Biochemist: The target is an ABM domain-containing protein: MNTEFTPYYAVIFTSIQTETTEGYAEMSQQMEDLAKVQKGFLGIDSARNTIGITVSYWETLEAIQQWKQHTDHLIAQQKGIKNWYAYYNVKICKVEREYDFSKK

The starting nanobody, numbered sequentially along its chain, is: EVQVVESGGGLVQPGGSLRLSCAASGFTSSEEVANYAWYRQAPGNQHERVAIIYRGGSTDYRDSVKGRFTISRDNAKNTGYLQMNSLKSEDTAVYYCATRLSLKGYIFRGTRYWGQGTQVTVSS

Predicted complex (target, then binder):
């Protein structure tokens, strides 16, 4: 069997929320559902404890740009700035290699 | 181990149709196919991506095949399909299926698995 690794992109969104959390979970799920149907979307991982980290994976930089410019995504970002986030940071990264482990 | 097997190639006349299948197997019950992509390579050329279907059902096509080729997937059978209509001599190539996997739909893995290829020949 023939295999190879092909680089792809990760968008790392790290955030700190305000005290106002009403509506966040629903909007976050709606944005995840919307992202999943975008061209070039590969996957998404998220976790929140004291800080929130969401990593979305994309085939191309163009796909990331089109997702950033999506009207519904822009609306969600403005609601986040207004209501939910005290701080956030975005890093756009190229994944050059990976390795994994699975217990038998 | 992970296996990708193409089928459905053959000889057809210009204007004809073929349906290629890409069967993926050998992954664990916690793994699933994230995307299916079809590539082709004609003698003397670099391989080129013809179409891709992502987990959520969105697709992308090379301009030269838009409107003639349709990619689809059947997740219950772990199989991707390429319906090729209105075939032209320029579509003659070996067609390869490539897949990538994820764990339980959330841990995307970048390794791409290739099949051995299936020949498509469009000739009068």
């Amino acid at each position: 069997m023939n295999t190879e690794f092909t680089p792809y992109y990760a968008v790392i969104f790290t955030s700190i929320q305000t005290e106002t959390t009403e509506g966040y979970a629903e909007m976050s799920q709606q944005m995840e559902d919307l992202a999943k149907v975008q061209k070039g979307f590969l996957g998404i991982d998220s976790a929140r404890n004291t800080i929130g980290i969401t990593v979305s994976y994309w085939e191309t930089l163009e796909a990331i740009q089109q997702w950033k410019q999506h009207t519904d995504h822009l609306i969600a970002q403005q609601k986040g700035i207004k209501n939910w986030y005290a701080y956030y940071n975005v890093k756009i990264c190229k994944v050059e290699r990976e390795y994994d482990f699975s217990k038998k | 181990e992970v296996q990708v097997v193409e089928s459905g190639g053959g000889l057809v006349q210009p204007g004809g149709s073929l349906r290629l299948s890409c069967a993926a197997s050998g992954f664990t019950s916690s793994e699933e196919v994230a995307n299916y992509a079809w590539y082709r390579q004609a003698p003397g050329n670099q391989h080129e991506r013809v179409a891709i279907i992502y987990r959520g059902g969105s697709t992308d096509y090379r301009d030269s095949v838009k409107g003639r080729f349709t990619i689809s997937r059947d997740n219950a059978k772990n199989t991707g399909y390429l319906q090729m209509n209105s075939l032209k001599s320029e579509d003659t190539a070996v067609y390869y299926c490539a897949t990538r996997l994820s764990l339980k739909g959330y841990i995307f893995r970048g390794t791409r698995y290739w099949g051995q290829g299936t020949q498509v020949t469009v000739s009068s």

Structural biologist: All structures and effects here are computed predictions, with no binding measurements behind them.

Biochemist: What happens with binder arginine 100 to threonine plus tyrosine 113 to lysine?

Structural biologist: The pair is predicted to weaken binding greatly. In the starting CDR3, Arg100 hydrogen-bonds to the target's Thr6 backbone and Tyr113 rests against its Thr3. The mutant cannot be placed reliably, and neither mutation can be blamed alone.

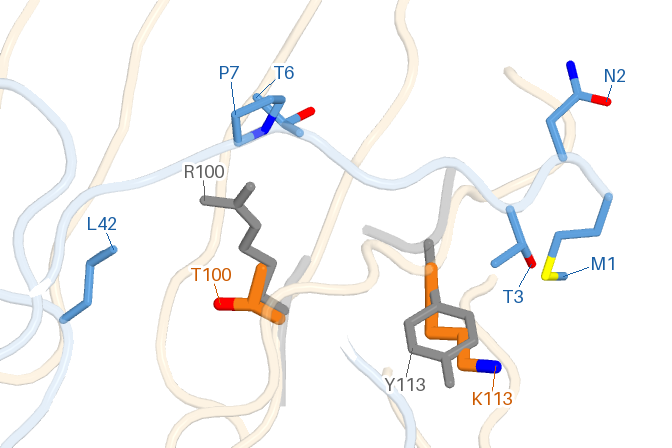
Arginine 100 to threonine and tyrosine 113 to lysine near target Thr3 and Thr6, with old side chains gray, new ones orange and target residues blue. Dashes in these pictures mark polar contacts in a single prediction; some don't hold up in repeat predictions, and the text doesn't count them.

Biochemist: And arginine 100 to glutamate alone?

Structural biologist: Predicted binding is essentially unchanged. Glu100 makes no stable contact, and binder Arg112 loses its salt bridge to target Glu4, so both that bridge and Arg100's hydrogen bond seem dispensable. The starting design remains our reference.

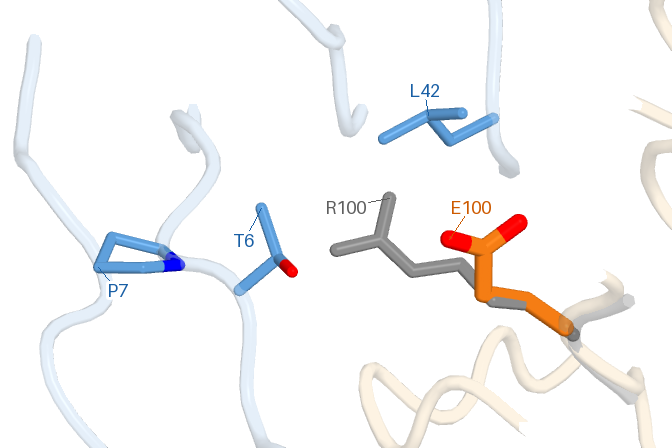
Arginine 100 to glutamate, beside target Thr6, Pro7 and Leu42.

Biochemist: What about phenylalanine 108 to proline, in CDR3?

Structural biologist: This is predicted to strengthen binding, and becomes the reference. Proline keeps phenylalanine's contacts with target Tyr8 and Leu42, adding Tyr57 and a backbone hydrogen bond to Tyr8. Binder Tyr106 and Gly110 gain backbone bonds to target Ile44 and Thr6, while binder Ile107 meets target Asp45. Proline's restricted backbone may shape the loop to fit.

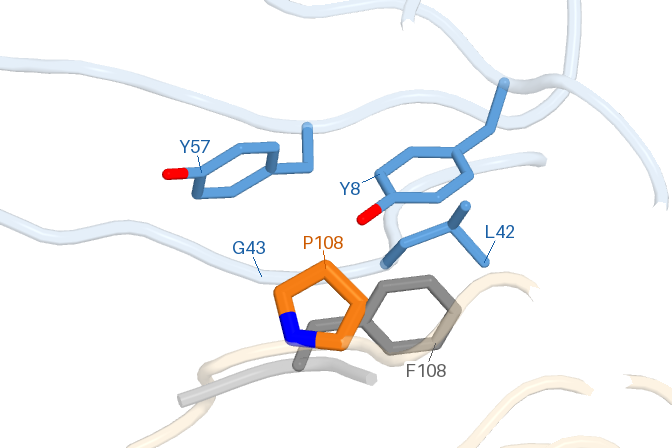
Phenylalanine 108 to proline, among target Tyr8, Leu42 and Tyr57.

Biochemist: How about arginine 109 to valine with arginine 112 to tyrosine?

Structural biologist: Binding is predicted to weaken sharply. Val109 contacts target Tyr8 and Leu42 but cannot replace the salt bridge to Asp100. Tyr112 keeps the backbone bond to target Glu4 but loses arginine's salt bridge there and its hydrogen bond to Thr6. Binder Tyr106 and Ile107 also lose their contacts, suggesting a wider disturbance of CDR3.

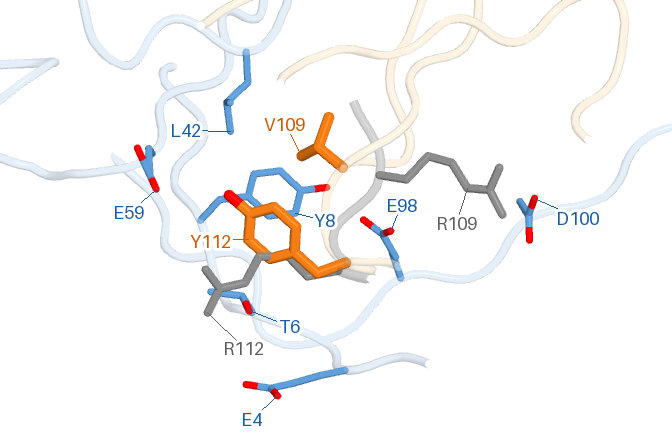
Arginine 109 to valine and arginine 112 to tyrosine, with target Glu4, Tyr8 and Asp100.

Biochemist: And arginine 109 to histidine with arginine 112 to lysine?

Structural biologist: Together they are predicted to weaken binding. His109 only grazes target Asp100, and Lys112, though positive, holds target Glu4 by the backbone alone. Both salt bridges disappear, but their separate costs are unclear.

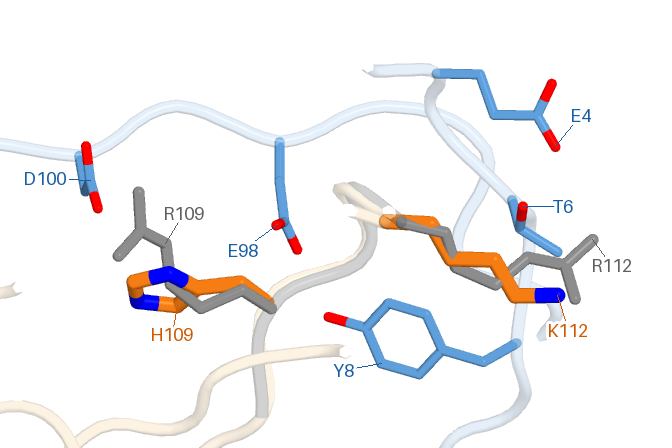
Arginine 109 to histidine and arginine 112 to lysine, with target Glu4 and Asp100.

Biochemist: In CDR2, what does tyrosine 54 to threonine do?

Structural biologist: It is predicted to weaken binding severely. Tyrosine lies against target Lys39, Gly40 and Glu59, hydrogen-bonding to the glutamate. No dependable arrangement emerges for the mutant; threonine retains a hydroxyl but is probably too short to cover this loop surface.

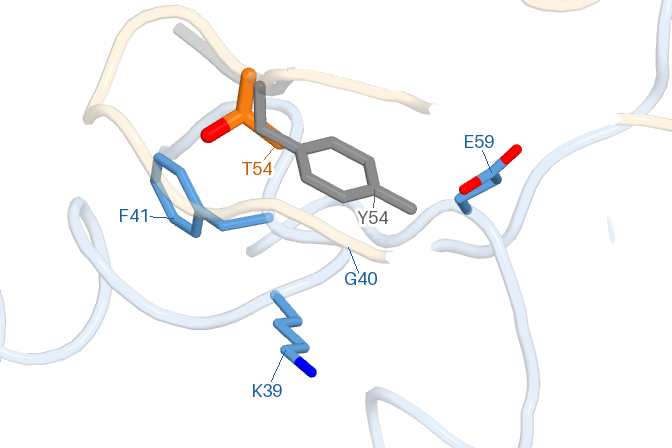
Tyrosine 54 to threonine, overlaid on the reference pose near target Lys39, Gly40 and Glu59.

Biochemist: What follows from proline 108 to histidine?

Structural biologist: The mutation is predicted to weaken binding. Histidine gives up the contacts with target Tyr8, Leu42 and Tyr57 and merely brushes Glu98. Binder Tyr106 and Ile107 let go too, consistent with proline organizing its neighbors.

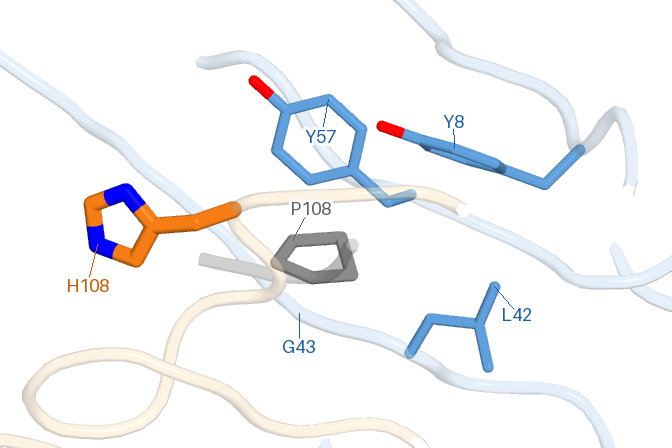
Proline 108 to histidine, near target Tyr8, Leu42 and Tyr57.

Biochemist: What of arginine 100 to histidine plus arginine 109 to asparagine?

Structural biologist: Predicted binding weakens greatly. In the reference, Arg100 touches target Thr6 and Leu42, and Arg109 pairs with target Asp100. Since position 100 tolerates glutamate, the lost charge at 109 is a suspect, but this design yields no trustworthy complex to inspect.

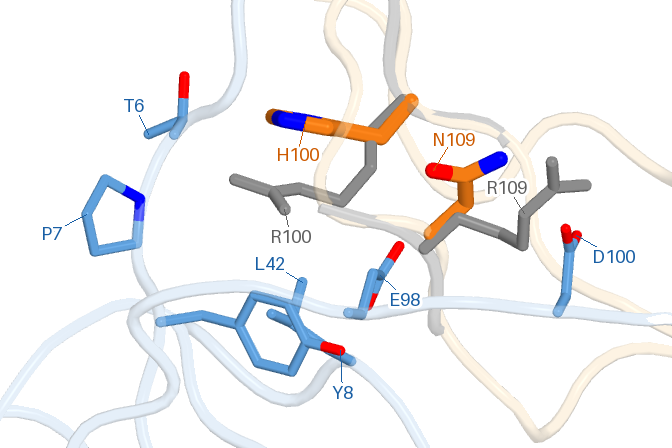
Arginine 100 to histidine and arginine 109 to asparagine, near target Thr6, Leu42 and Asp100.

Biochemist: And glycine 110 to phenylalanine?

Structural biologist: That is predicted to weaken binding drastically. Glycine's backbone hydrogen-bonds to target Thr6 and Glu98. Such a close approach may leave no room for a ring, although the mutant's placement is too uncertain to confirm this.

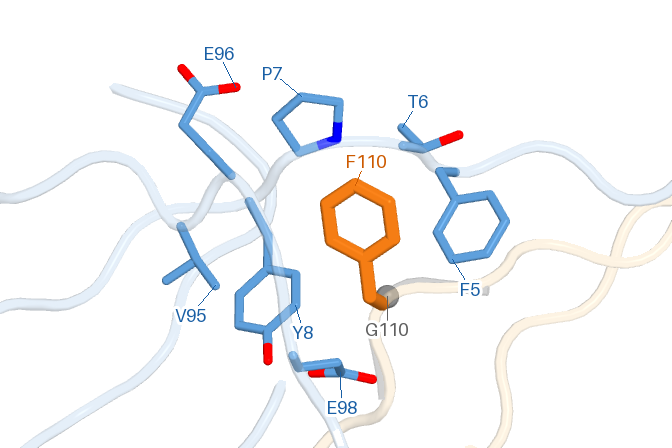
Glycine 110 to phenylalanine, among target Phe5, Thr6, Tyr8 and Glu98.

Biochemist: How does tyrosine 106 to lysine fare?

Structural biologist: It is predicted to strengthen binding and is carried forward. This CDR3 residue keeps its backbone bond to target Ile44 and now lies against Asp45, forming a salt bridge. Matching that acidic strand residue plausibly outweighs losing binder Ile107's contact there and Arg100's bond to target Thr6.

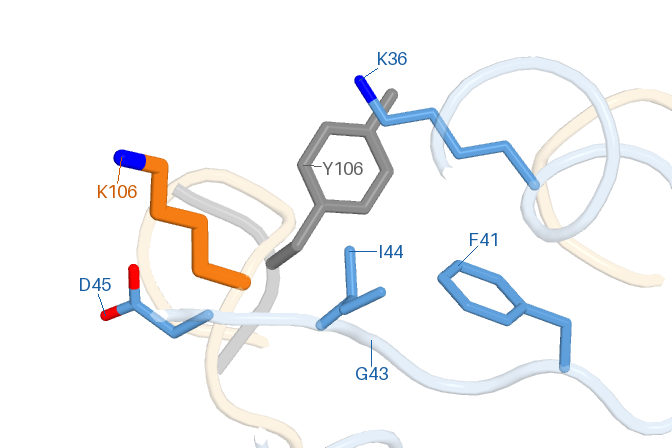
Tyrosine 106 to lysine, beside target Ile44 and Asp45.

Biochemist: What about arginine 100 to tyrosine with arginine 112 to lysine?

Structural biologist: Binding is predicted to weaken greatly. Position 100 trades its contact with target Leu42 for contact and a hydrogen bond with Thr6. Lys112 loses the salt bridge to target Glu4 and the hydrogen bond to Thr6. These exchanges do not clearly explain so large a drop.

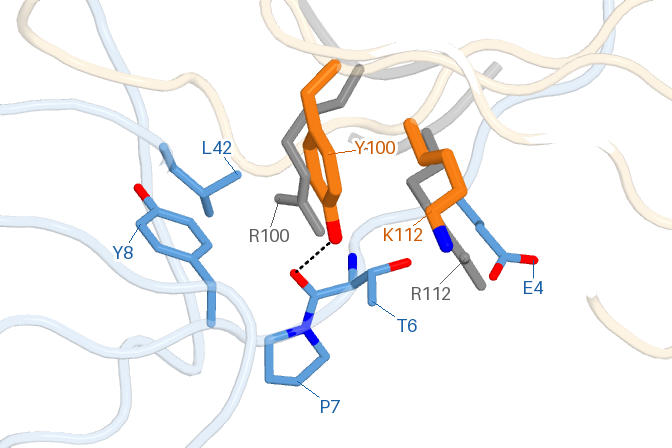
Arginine 100 to tyrosine and arginine 112 to lysine, near target Glu4, Thr6 and Leu42.

Biochemist: And tyrosine 113 to phenylalanine?

Structural biologist: Modelled binding stays about level, so the reference keeps tyrosine. The ring still meets target Thr3, though no longer Met1, suggesting that the hydroxyl contributes little.

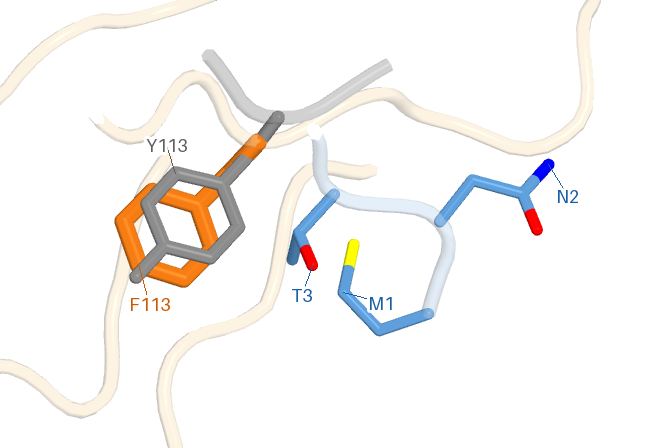
Tyrosine 113 to phenylalanine, beside target Met1 and Thr3.

Biochemist: What does glycine 105 to tyrosine do?

Structural biologist: It is predicted to weaken binding. Either residue only skims the target strand around Ile44, but neighboring binder Lys106 loses both its backbone bond and its salt bridge. Glycine may permit the loop shape that positions the lysine.

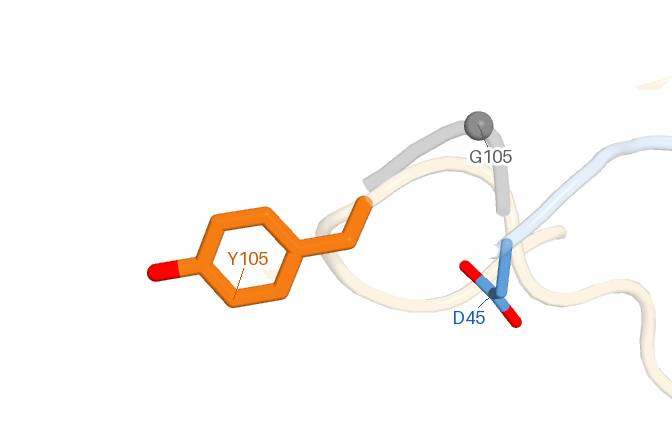
Glycine 105 to tyrosine near target Asp45, with the old binder overlaid on the new pose.

Biochemist: And proline 108 to serine with glycine 110 to threonine?

Structural biologist: The pair is predicted to weaken binding severely, leaving no credible pose. The original residues supply backbone bonds to target Tyr8, Thr6 and Glu98. Loosening one position and crowding the other could each disrupt that fit.

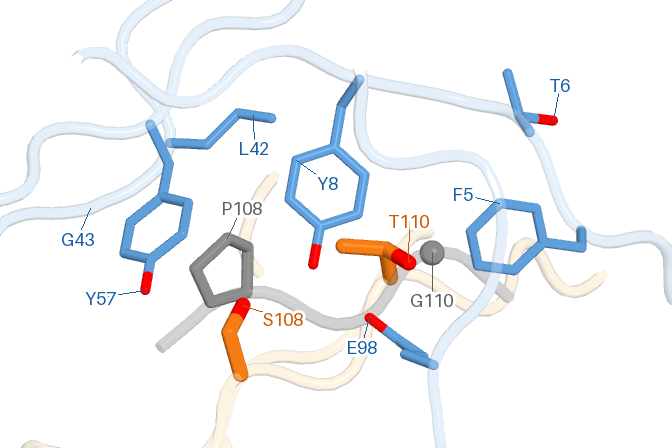
Proline 108 to serine and glycine 110 to threonine, overlaid on the reference pose near target Thr6, Tyr8 and Glu98.

Biochemist: How about glycine 110 to serine with tyrosine 113 to valine?

Structural biologist: Here binding is predicted to weaken sharply. Serine keeps glycine's backbone bonds and adds contacts with target Phe5, Tyr8 and Glu98, while valine retains target Met1 but loses Thr3. Strain at 110 or the missing ring at 113 might be responsible; the contacts do not settle it.

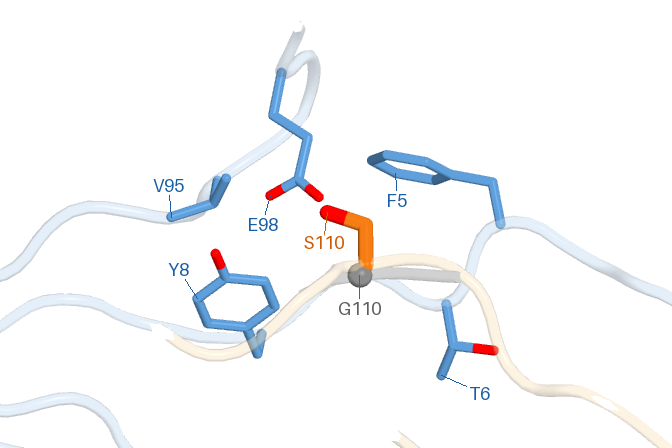
Glycine 110 to serine, among target Phe5, Tyr8 and Glu98.

Biochemist: What happens with tyrosine 54 to tryptophan plus arginine 112 to leucine?

Structural biologist: They are predicted to strengthen binding, giving a new reference. Trp54 preserves the contacts with target Lys39, Gly40 and Glu59, including the hydrogen bond. Leu112 keeps the backbone bond to target Glu4 and still touches Thr6, but sheds arginine's polar side-chain interactions. A broader ring or a nonpolar neighbor for Thr6 might help, though neither mutation is isolated.

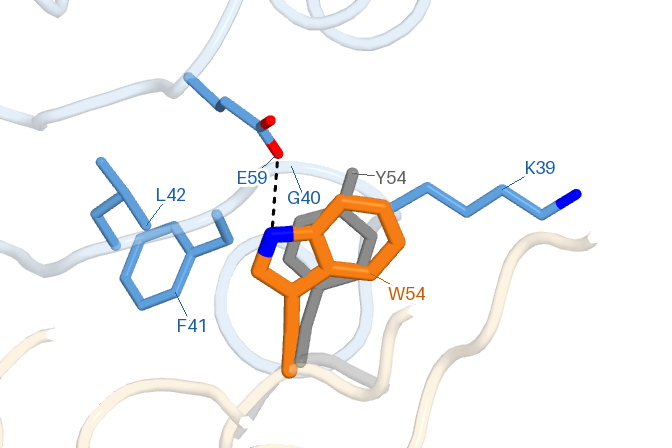
Tyrosine 54 to tryptophan, against target Lys39, Gly40 and Glu59.

Biochemist: Which design is best overall?

Structural biologist: The one carrying Trp54, Lys106, Pro108 and Leu112: EVQVVESGGGLVQPGGSLRLSCAASGFTSSEEVANYAWYRQAPGNQHERVAIIWRGGSTDYRDSVKGRFTISRDNAKNTGYLQMNSLKSEDTAVYYCATRLSLKGKIPRGTLYWGQGTQVTVSS

It is predicted to bind far more strongly than the starting nanobody, with moderate confidence in the interface.

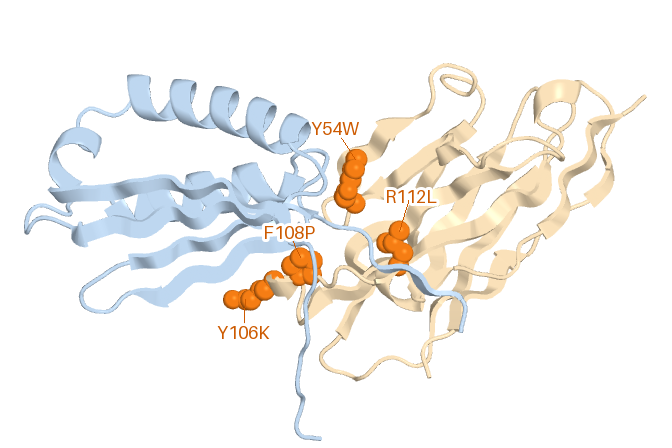
The final complex, with the target pale blue, the binder pale orange and mutated side chains as orange spheres.

Biochemist: So what does this target want from a binder?

Structural biologist: The predictions favor a binder whose backbone, from CDR3 into framework Trp114, hydrogen-bonds along target Asn2, Glu4, Thr6, Tyr8 and Ile44. Proline at 108, against target Tyr8, Leu42 and Tyr57, and glycines at 105 and 110 appear to support that fit. Complementary charges surround it: binder Lys106, Arg109, Arg49 and Asp60 pair with target Asp45, Asp100, Glu59 and Lys39, respectively, though positions 49 and 60 are never varied.

They also favor a large aromatic hydrogen-bond donor at binder position 54 and possibly a ring at 113. Position 112 need not be charged, at least alongside Trp54. They disfavor threonine at 54, bulky rings at 105 or 110, and replacing Pro108. Every design lacking Arg109 also fares worse, although each carries a second mutation.